# Fitting a nanobody to 2-oxoglutarate carboxylase

On the large subunit of 2-oxoglutarate carboxylase, a set of strands and loops presents a hydrophobic patch bordered by mostly acidic side chains. A 125-residue nanobody covers this surface with its three binding loops, CDR1, CDR2 and CDR3. All structures and binding outcomes here are computed, not measured.

Target sequence: MAKKNKDLVDFAVTARKYRTKLTTKYNQRKPWIDPNPYEIQSIIPGTIIEVFVKEGEVVQEGDPLLILEAMKMMNHIQMPFTAKIKKINVNVGDKIPKDMSMIELEAADEDDDEENQ

Starting nanobody: QVQLQESGGGLVQPGGSLRLSCAASGLFFEYYSMGWFRQAPGKEREFVAMIRGARDTTDYADSVKGRFTISRDNGKNTVYLQMDSLKPEDTAVYYCAAGRGVGSRDTGPSAFDSWGQGTQVTVSS

Folding the sequences together gives this model.
Amino acid sequence: MAKKNKDLVDFAVTARKYRTKLTTKYNQRKPWIDPNPYEIQSIIPGTIIEVFVKEGEVVQEGDPLLILEAMKMMNHIQMPFTAKIKKINVNVGDKIPKDMSMIELEAADEDDDEENQ
Amino acid sequence: QVQLQESGGGLVQPGGSLRLSCAASGLFFEYYSMGWFRQAPGKEREFVAMIRGARDTTDYADSVKGRFTISRDNGKNTVYLQMDSLKPEDTAVYYCAAGRGVGSRDTGPSAFDSWGQGTQVTVSS
Repeated sequence: MAKKNKDLVDFAVTARKYRTKLTTKYNQRKPWIDPNPYEIQSIIPGTIIEVFVKEGEVVQEGDPLLILEAMKMMNHIQMPFTAKIKKINVNVGDKIPKDMSMIELEAADEDDDEENQ
Repeated sequence: QVQLQESGGGLVQPGGSLRLSCAASGLFFEYYSMGWFRQAPGKEREFVAMIRGARDTTDYADSVKGRFTISRDNGKNTVYLQMDSLKPEDTAVYYCAAGRGVGSRDTGPSAFDSWGQGTQVTVSS
């Protein structure tokens, strides 16, 4: 419920990365289903080769999250924006399907920045 | 997964210097956080220094700050600990450690997944 109150802020962040059309002001009641930017989903099936992050840490945009091997290729999954790792749903060695939530993110706030000082 | 081998320990006089090396095997070395710990006889293993993966930020135990410097060479898969102004209380087995968590601020031994066998450093007259 609280995430819907942040749709405009999340929309601005998402628009910088992969903008699909946000609903108009009247469509707050009927929004299109956009990918949740706070979930790192697999876009292809594969095997988790390595995970470079832990739950609770703040990870900066561009930093490595994990390696997903698919079709004999090592896919380096990077952090899309600076945020805190809320939950890691995969382990090294896991064979995962398409569209699985591998890592859940949450906003990094002032308290987390203070800890990184 | 990651195998670690320390070297460079030895006997040194107080005020002297040593450089420890830790060679790491495996892929993706640049993304692992690397650390040095030490353990004197009868004491718990204690944190000395760490260098985080990706961005190479560092932390030091207060007892070694200003005297020890951690660094890494990603081209050689090696982390170093330059130890200057050594004191008898620095005598210990020094262990190299590797772990996940490019943003981790945890300096405890449980934060590290892989450990070397250790190298002895003795500071004595």

Numbering runs sequentially along each chain, without an antibody scheme. Replacements are always in the binder. Each design is built on, and compared with, the running best, which is initially the starting nanobody.

## CDR3 and the target's tail

Problem: Binder Arg105 rests against Glu115 in the target's tail. Would changing arginine 105 to tryptophan likely compromise the binder's hold?

Solution: Yes, the predicted hold weakens. Trp105 lies against target Lys54 instead, and binder Val102 loses its backbone hydrogen bond with target Phe52. The bulky ring may pull the loop into a less suitable position.

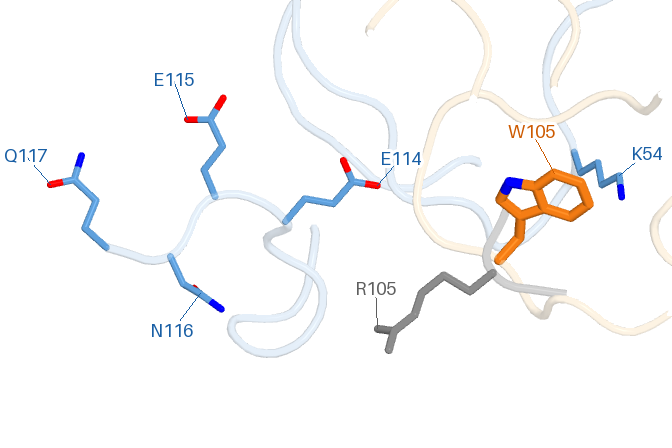
Arginine 105 to tryptophan near target Lys54 and Glu115, with the old side chain gray, the new one orange and target residues blue. Here and below, any dashes link polar atoms that lie close in one sampled model; some don't hold up in repeat predictions, and the text doesn't count them.

Problem: Binder Val102 touches target Val59 and bonds through its backbone to Phe52 and Glu57, while Arg105 meets target Glu115. True or false: valine 102 to phenylalanine with arginine 105 to leucine changes binding very little.

Solution: False; predicted binding deteriorates. Phe102 contacts target Phe52, Val53 and Pro64, keeping the backbone bond to Glu57 but not to Phe52. Leu105 moves onto target Lys54 and Glu57. That shift may strain the loop, though neither replacement can be blamed alone.

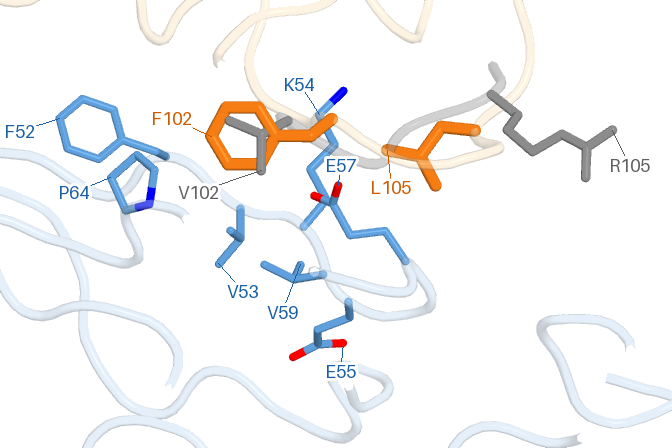
Valine 102 to phenylalanine and arginine 105 to leucine, with target Phe52, Lys54, Glu57 and Pro64.

## CDR2 and the loop around target Asp63

Problem: Binder Arg55 forms a salt bridge with target Asp63 and hydrogen bonds to Gln60 and the Glu61 backbone. Binder Gly101 pairs backbone to backbone with target Phe52. If you try arginine 55 to isoleucine with glycine 101 to aspartate, what do you anticipate?

Solution: A large predicted decline, with no reliable placement of the binder. Isoleucine cannot supply arginine's polar contacts, and aspartate adds negative charge near an acidic surface; either could contribute.

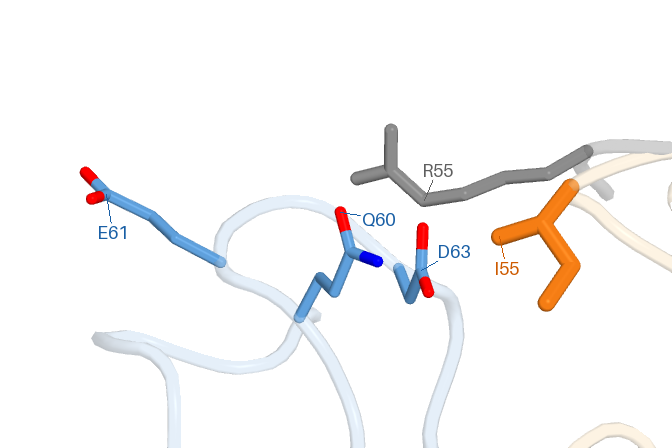
Arginine 55 to isoleucine, overlaid on the earlier pose beside target Gln60, Glu61 and Asp63.

Problem: Arginine 55 to serine alters only the side chain facing target Gln60, Glu61 and Asp63. In which direction, if any, does binding move?

Solution: Sharply downward in the prediction, and the bound arrangement becomes uncertain. Serine is short and uncharged, so the result suggests that arginine's reach and positive charge help anchor the nanobody.

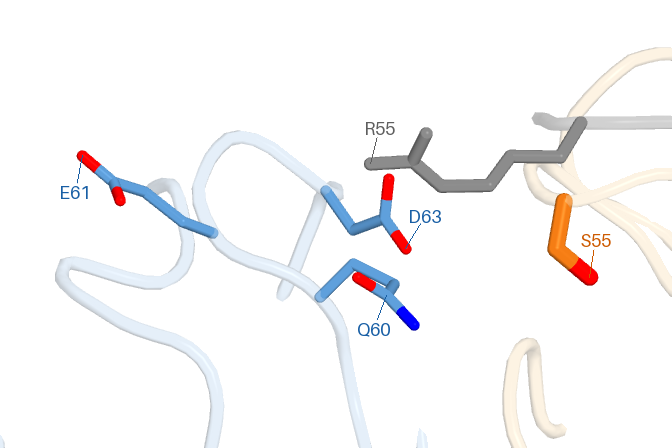
Arginine 55 to serine beside target Gln60, Glu61 and Asp63.

Problem: Binder Ala54 touches target Pro64, and Arg100 lies along target Val51, Phe52 and Lys54. Would alanine 54 to histidine with arginine 100 to methionine likely compromise the hold?

Solution: Yes, the modelled hold loosens. His54 contacts target Asp63 and Pro64, and Met100 contacts target Glu50 and Phe52. Binder Phe28 gains target Ile49 and binder Asp113 forms a salt bridge with target Lys54, but Val102 loses its backbone bond to target Glu57. The gains may not repay that loss or the missing positive charge.

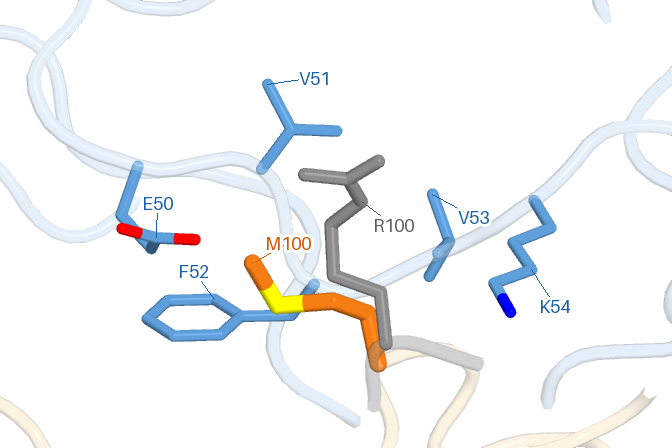
Arginine 100 to methionine along target Glu50 through Lys54.

Problem: Binder Ala54 sits on target Pro64, next to Arg55 and its links to target Gln60, Glu61 and Asp63. True or false: alanine 54 to leucine with arginine 55 to histidine leaves binding nearly unchanged.

Solution: False; computed binding worsens. Leu54 reaches target Asp63 and Pro64, but His55 only grazes Gln60 and Asp63, and binder Arg100 leaves target Lys54. Losing arginine's polar network is a plausible cause.

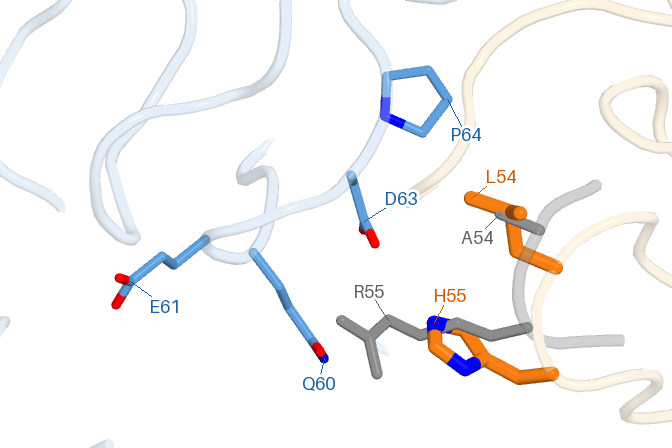
Arginine 55 to histidine and alanine 54 to leucine, with target Gln60, Asp63 and Pro64.

## CDR1 and the patch around target Phe52

Problem: Binder Tyr31 leans on target Phe52 and Pro64, while Arg55 engages target Gln60, Glu61 and Asp63. What would you expect from tyrosine 31 to histidine with arginine 55 to asparagine?

Solution: A steep fall in predicted binding, leaving no trustworthy pose. Since serine at 55 is very costly by itself, losing arginine might suffice here. The histidine's share is unknown.

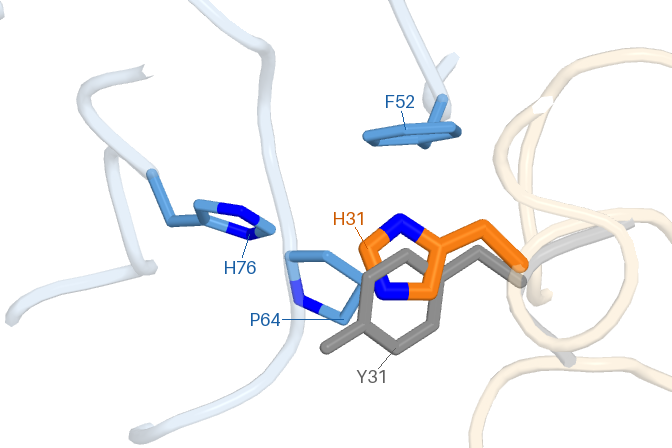
Tyrosine 31 to histidine, overlaid on the earlier pose near target Phe52, Pro64 and His76.

Problem: Binder Phe28 nestles among target Glu50, Phe52, Ile67 and His76, and Tyr31 covers target Phe52 and Pro64. For phenylalanine 28 to histidine with tyrosine 31 to isoleucine, which way does binding go, if either?

Solution: Far downward, by prediction, and the binder finds no dependable position. A smaller, more polar ring and a branched side chain probably cover the hydrophobic patch poorly, although their effects cannot be separated.

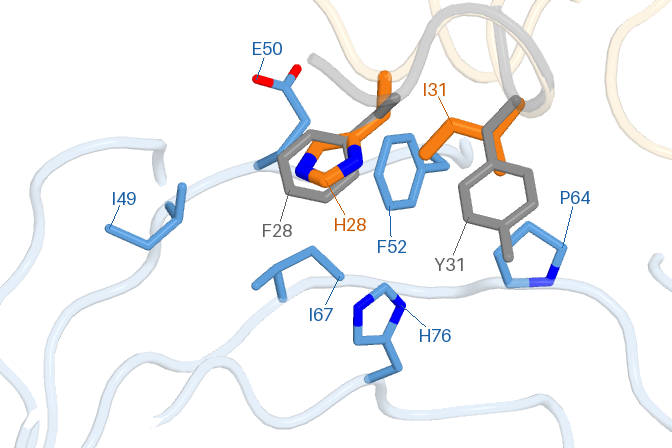
Phenylalanine 28 to histidine and tyrosine 31 to isoleucine, overlaid on the earlier pose near target Phe52, Pro64 and Ile67.

## The patch and its rim at target Glu57

Problem: Binder Ala54 contacts target Pro64, and the Gly103 backbone bonds to target Glu57. Would alanine 54 to isoleucine with glycine 103 to serine likely compromise the hold?

Solution: Unlikely; the hold is predicted to tighten, and both replacements enter the running best. Ile54 stays on Pro64. Ser103 keeps the backbone bond and adds hydrogen bonds to target Glu57 and the Val58 backbone. Elsewhere, Arg55 loses its bond to target Glu61, and Val102 its bond to target Phe52. The new hydroxyl may outweigh those losses, but isoleucine's bulk could also help.

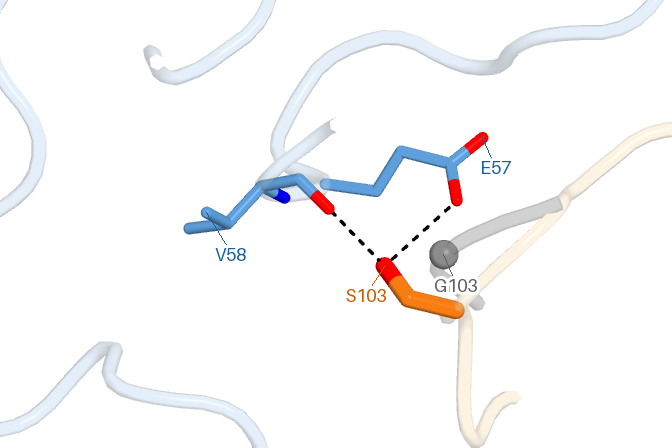
Glycine 103 to serine beside target Glu57 and Val58.

Problem: Binder Phe28 now touches target Phe52, Ile67 and His76. True or false: phenylalanine 28 to aspartate makes little difference to binding.

Solution: False; predicted binding deteriorates greatly, and no convincing complex emerges. Aspartate probably fails because it removes the ring and puts a negative charge against hydrophobic residues near target Glu50.

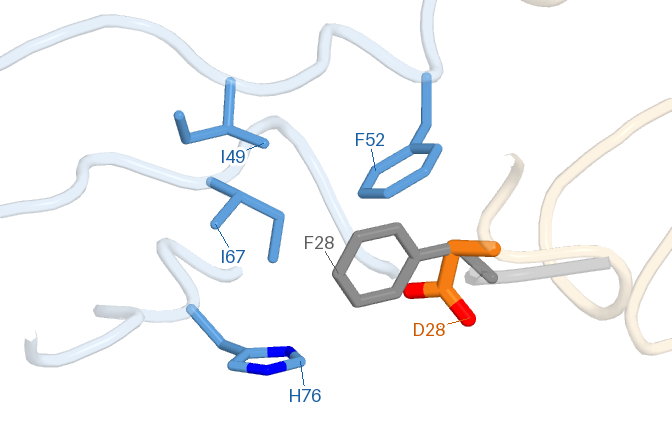
Phenylalanine 28 to aspartate, overlaid on the earlier pose near target Phe52, Ile67 and His76.

Problem: Binder Val102 touches target Val59 and bonds through its backbone to Glu57. If you try valine 102 to phenylalanine alone, what do you anticipate?

Solution: A predicted improvement, which is carried forward. Phe102 keeps those contacts and spreads across target Phe52, Val53, Asp63 and Pro64. Binder Arg100 also settles against target Phe52, and Ser103 against target Glu57. The ring seems to fill space that valine leaves open. Its earlier setback comes with Leu105 and without Ile54 or Ser103, so context probably matters.

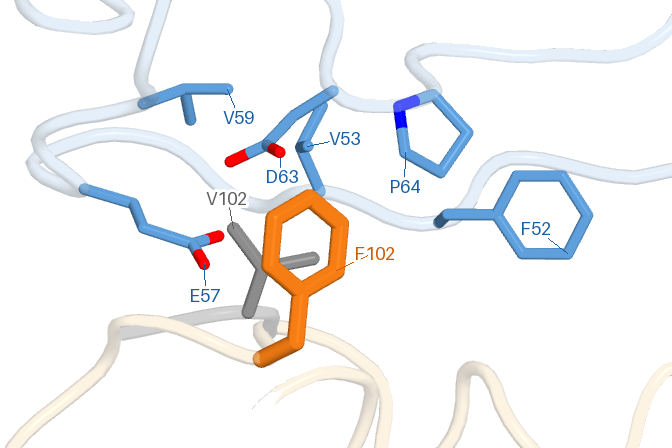
Valine 102 to phenylalanine among target Phe52, Val53, Val59 and Pro64.

## Charged residues around the rim

Problem: In the running best, binder Arg105 has no lasting contact with the target. For arginine 105 to leucine, what is the direction of any change in binding?

Solution: Neither up nor down; predicted binding is about the same, and the running best keeps arginine. Leu105 merely brushes target Glu115, so there is apparently little to gain or lose.

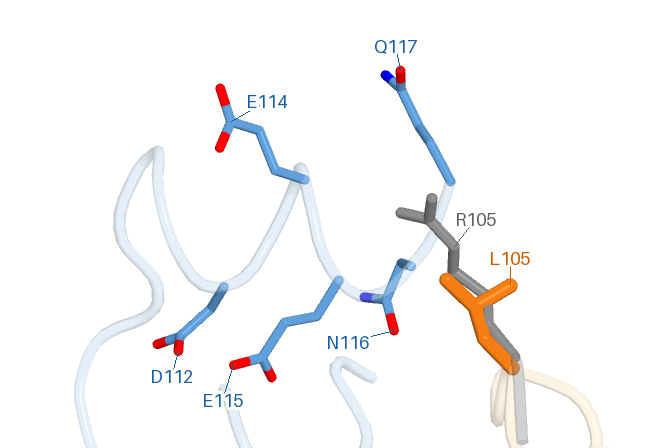
Arginine 105 to leucine near target Glu114, Glu115 and Asn116.

Problem: Binder Arg55 holds target Gln60 and Asp63, while Phe102 covers target Phe52, Val53, Val59, Asp63 and Pro64. Would arginine 55 to lysine with phenylalanine 102 to tyrosine likely compromise the hold?

Solution: Yes, a weaker hold is expected. Lys55 still bonds to target Gln60 but lacks the Asp63 salt bridge. Tyr102 gains a hydrogen bond to the target's Pro64 backbone and loses Val59. Positive charge alone may not replace arginine's geometry, or the hydroxyl may displace the ring.

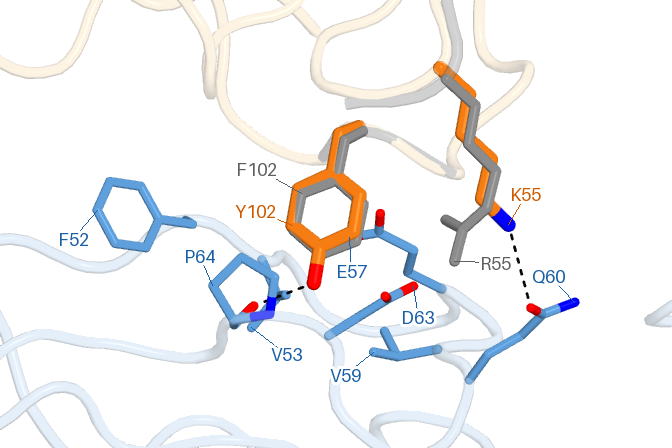
Phenylalanine 102 to tyrosine and arginine 55 to lysine, with target Val59, Gln60, Asp63 and Pro64.

Problem: Binder Arg100 rests on target Val51 and Phe52, and Arg105 has no regular partner. True or false: arginine 100 to asparagine with arginine 105 to phenylalanine hardly alters binding.

Solution: False; modelled binding declines. Asn100 bonds to the backbone of target Val51 and Val53 and touches Phe52 and Lys54, while Phe105 meets target Glu115. These contacts do not explain the decline, though removing positive charge near an acidic target might.

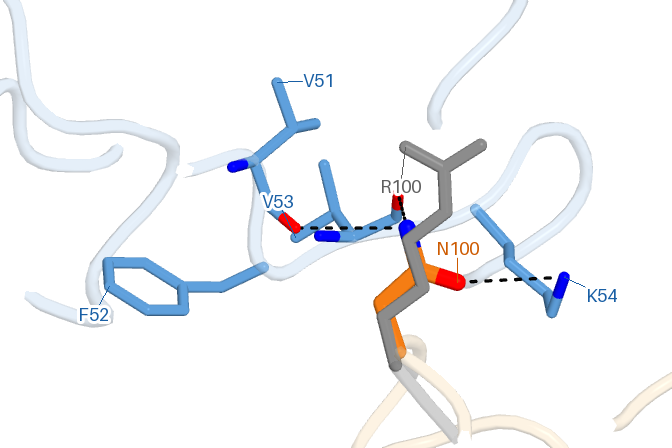
Arginine 100 to asparagine along target Val51 through Lys54.

## The aromatic side chains around target Phe52

Problem: Binder Phe28 contacts target Glu50, Phe52 and Ile67, whereas binder Asp113 makes no consistent target contact. What would you anticipate from phenylalanine 28 to tyrosine with aspartate 113 to glutamate?

Solution: Better predicted binding, so both join the running best. Tyr28 keeps the ring's contacts and also touches target His76. Glu113 forms a salt bridge with target Lys54, plausibly through its longer reach, and binder Arg105 bonds to the backbone of target Glu114. Either replacement, or both, could supply the gain.

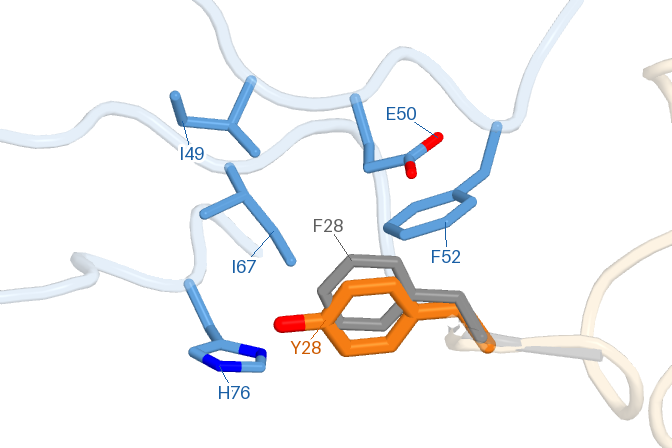
Phenylalanine 28 to tyrosine among target Glu50, Phe52, Ile67 and His76.

Problem: Binder Tyr32 hydrogen bonds to target Glu50 and touches Phe52, while Arg100 lies along target Val51, Phe52 and Lys54. For tyrosine 32 to arginine with arginine 100 to lysine, which way does binding move, if at all?

Solution: Steeply downward in the prediction. Arg32 makes a salt bridge with target Glu50 but leaves Phe52, and Lys100 scarcely reaches Val51 and Phe52. Binder Gly101 loses its backbone bond to target Phe52, and Phe102 loses target Glu57 and Val59, although binder Ser103 and Ser104 gain bonds to Glu57. The new polar contacts apparently cannot make up for a disturbed core.

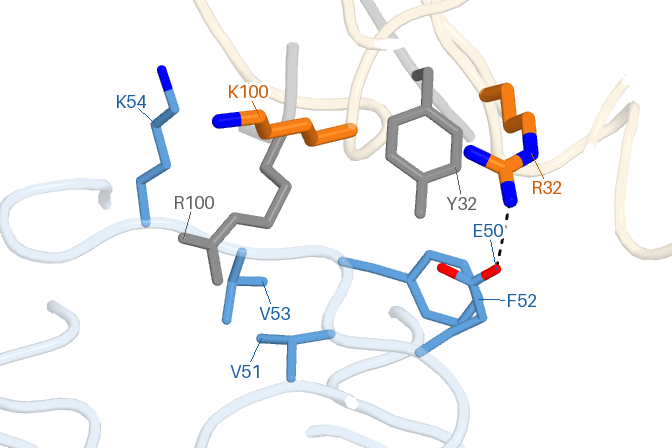
Arginine 100 to lysine and tyrosine 32 to arginine, with target Glu50, Val51 and Phe52.

Problem: Binder Phe102 spans target Phe52, Val53, Val59, Asp63 and Pro64, with a backbone bond to Glu57. Would phenylalanine 102 to asparagine likely compromise the hold?

Solution: Yes, the computed hold weakens. Asn102 retains only the backbone bond. Binder Ile54 gains target Asp63, and Ser103 trades packing against target Glu57 for a hydrogen bond. The loss of the ring's hydrophobic coverage is the likely cause.

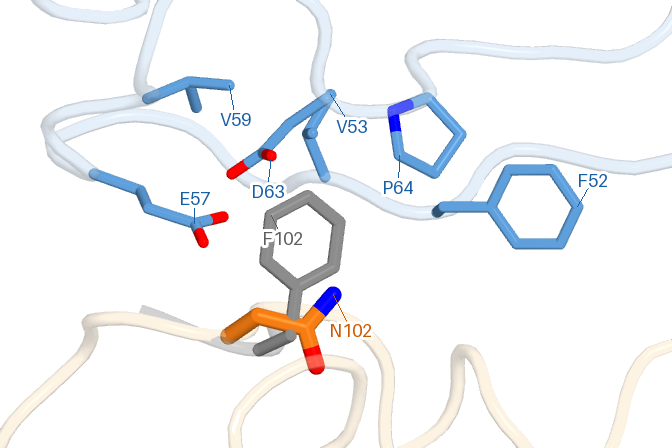
Phenylalanine 102 to asparagine among target Phe52, Val53, Glu57 and Val59.

Problem: Binder Tyr31 sits against target Phe52 and Pro64. True or false: tyrosine 31 to tryptophan changes binding very little.

Solution: False; predicted binding is far worse, and the pose is too uncertain to read contacts from. Tryptophan is also aromatic, but its larger ring system may not fit here.

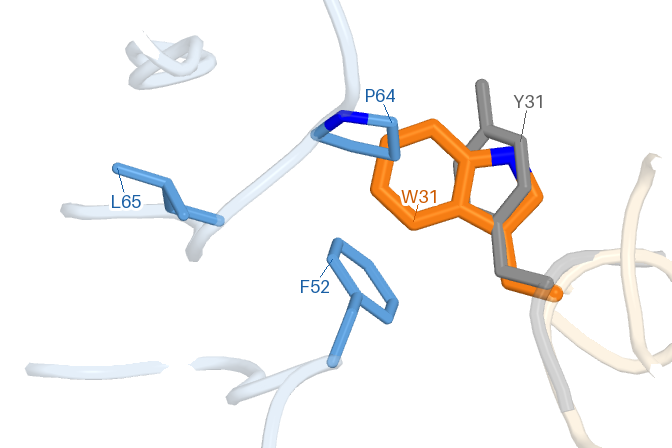
Tyrosine 31 to tryptophan, overlaid on the earlier pose near target Phe52, Pro64 and Leu65.

## The whole interface

The overall best design carries phenylalanine 28 to tyrosine, alanine 54 to isoleucine, valine 102 to phenylalanine, glycine 103 to serine and aspartate 113 to glutamate. It is predicted to bind far better than the start, with a confidently modelled interface.

Final nanobody: QVQLQESGGGLVQPGGSLRLSCAASGLYFEYYSMGWFRQAPGKEREFVAMIRGIRDTTDYADSVKGRFTISRDNGKNTVYLQMDSLKPEDTAVYYCAAGRGFSSRDTGPSAFESWGQGTQVTVSS

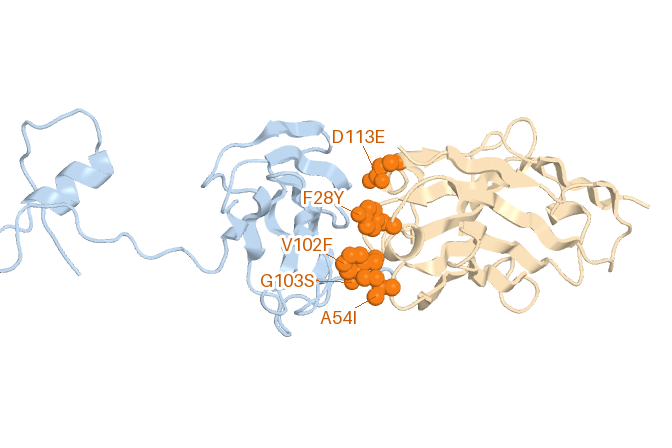
The final complex, with the target pale blue, the binder pale orange and the replaced side chains as orange spheres.

The predictions favor surrounding target Phe52 with well-fitting aromatic rings: tyrosine or phenylalanine at binder position 28, tyrosine at 31 and 32, and phenylalanine at 102. Binder Arg100 and the backbone of Gly101 complete this core.

At the rim, they favor arginine at 55 for target Gln60 and Asp63. They also favor serine at 103 for target Glu57 together with isoleucine at 54 on target Pro64, and glutamate at 113 for target Lys54 together with Tyr28, though each of these gains is seen only as a pair. Position 105 can tolerate leucine, but no design that replaces its arginine improves predicted binding.

The predictions argue against giving up Arg55, putting small polar or charged side chains at 28 or 102, and enlarging 31 to tryptophan. Extra hydrogen bonds and salt bridges appear worthwhile only when the aromatic core and the arginines at 55 and 100 stay in place.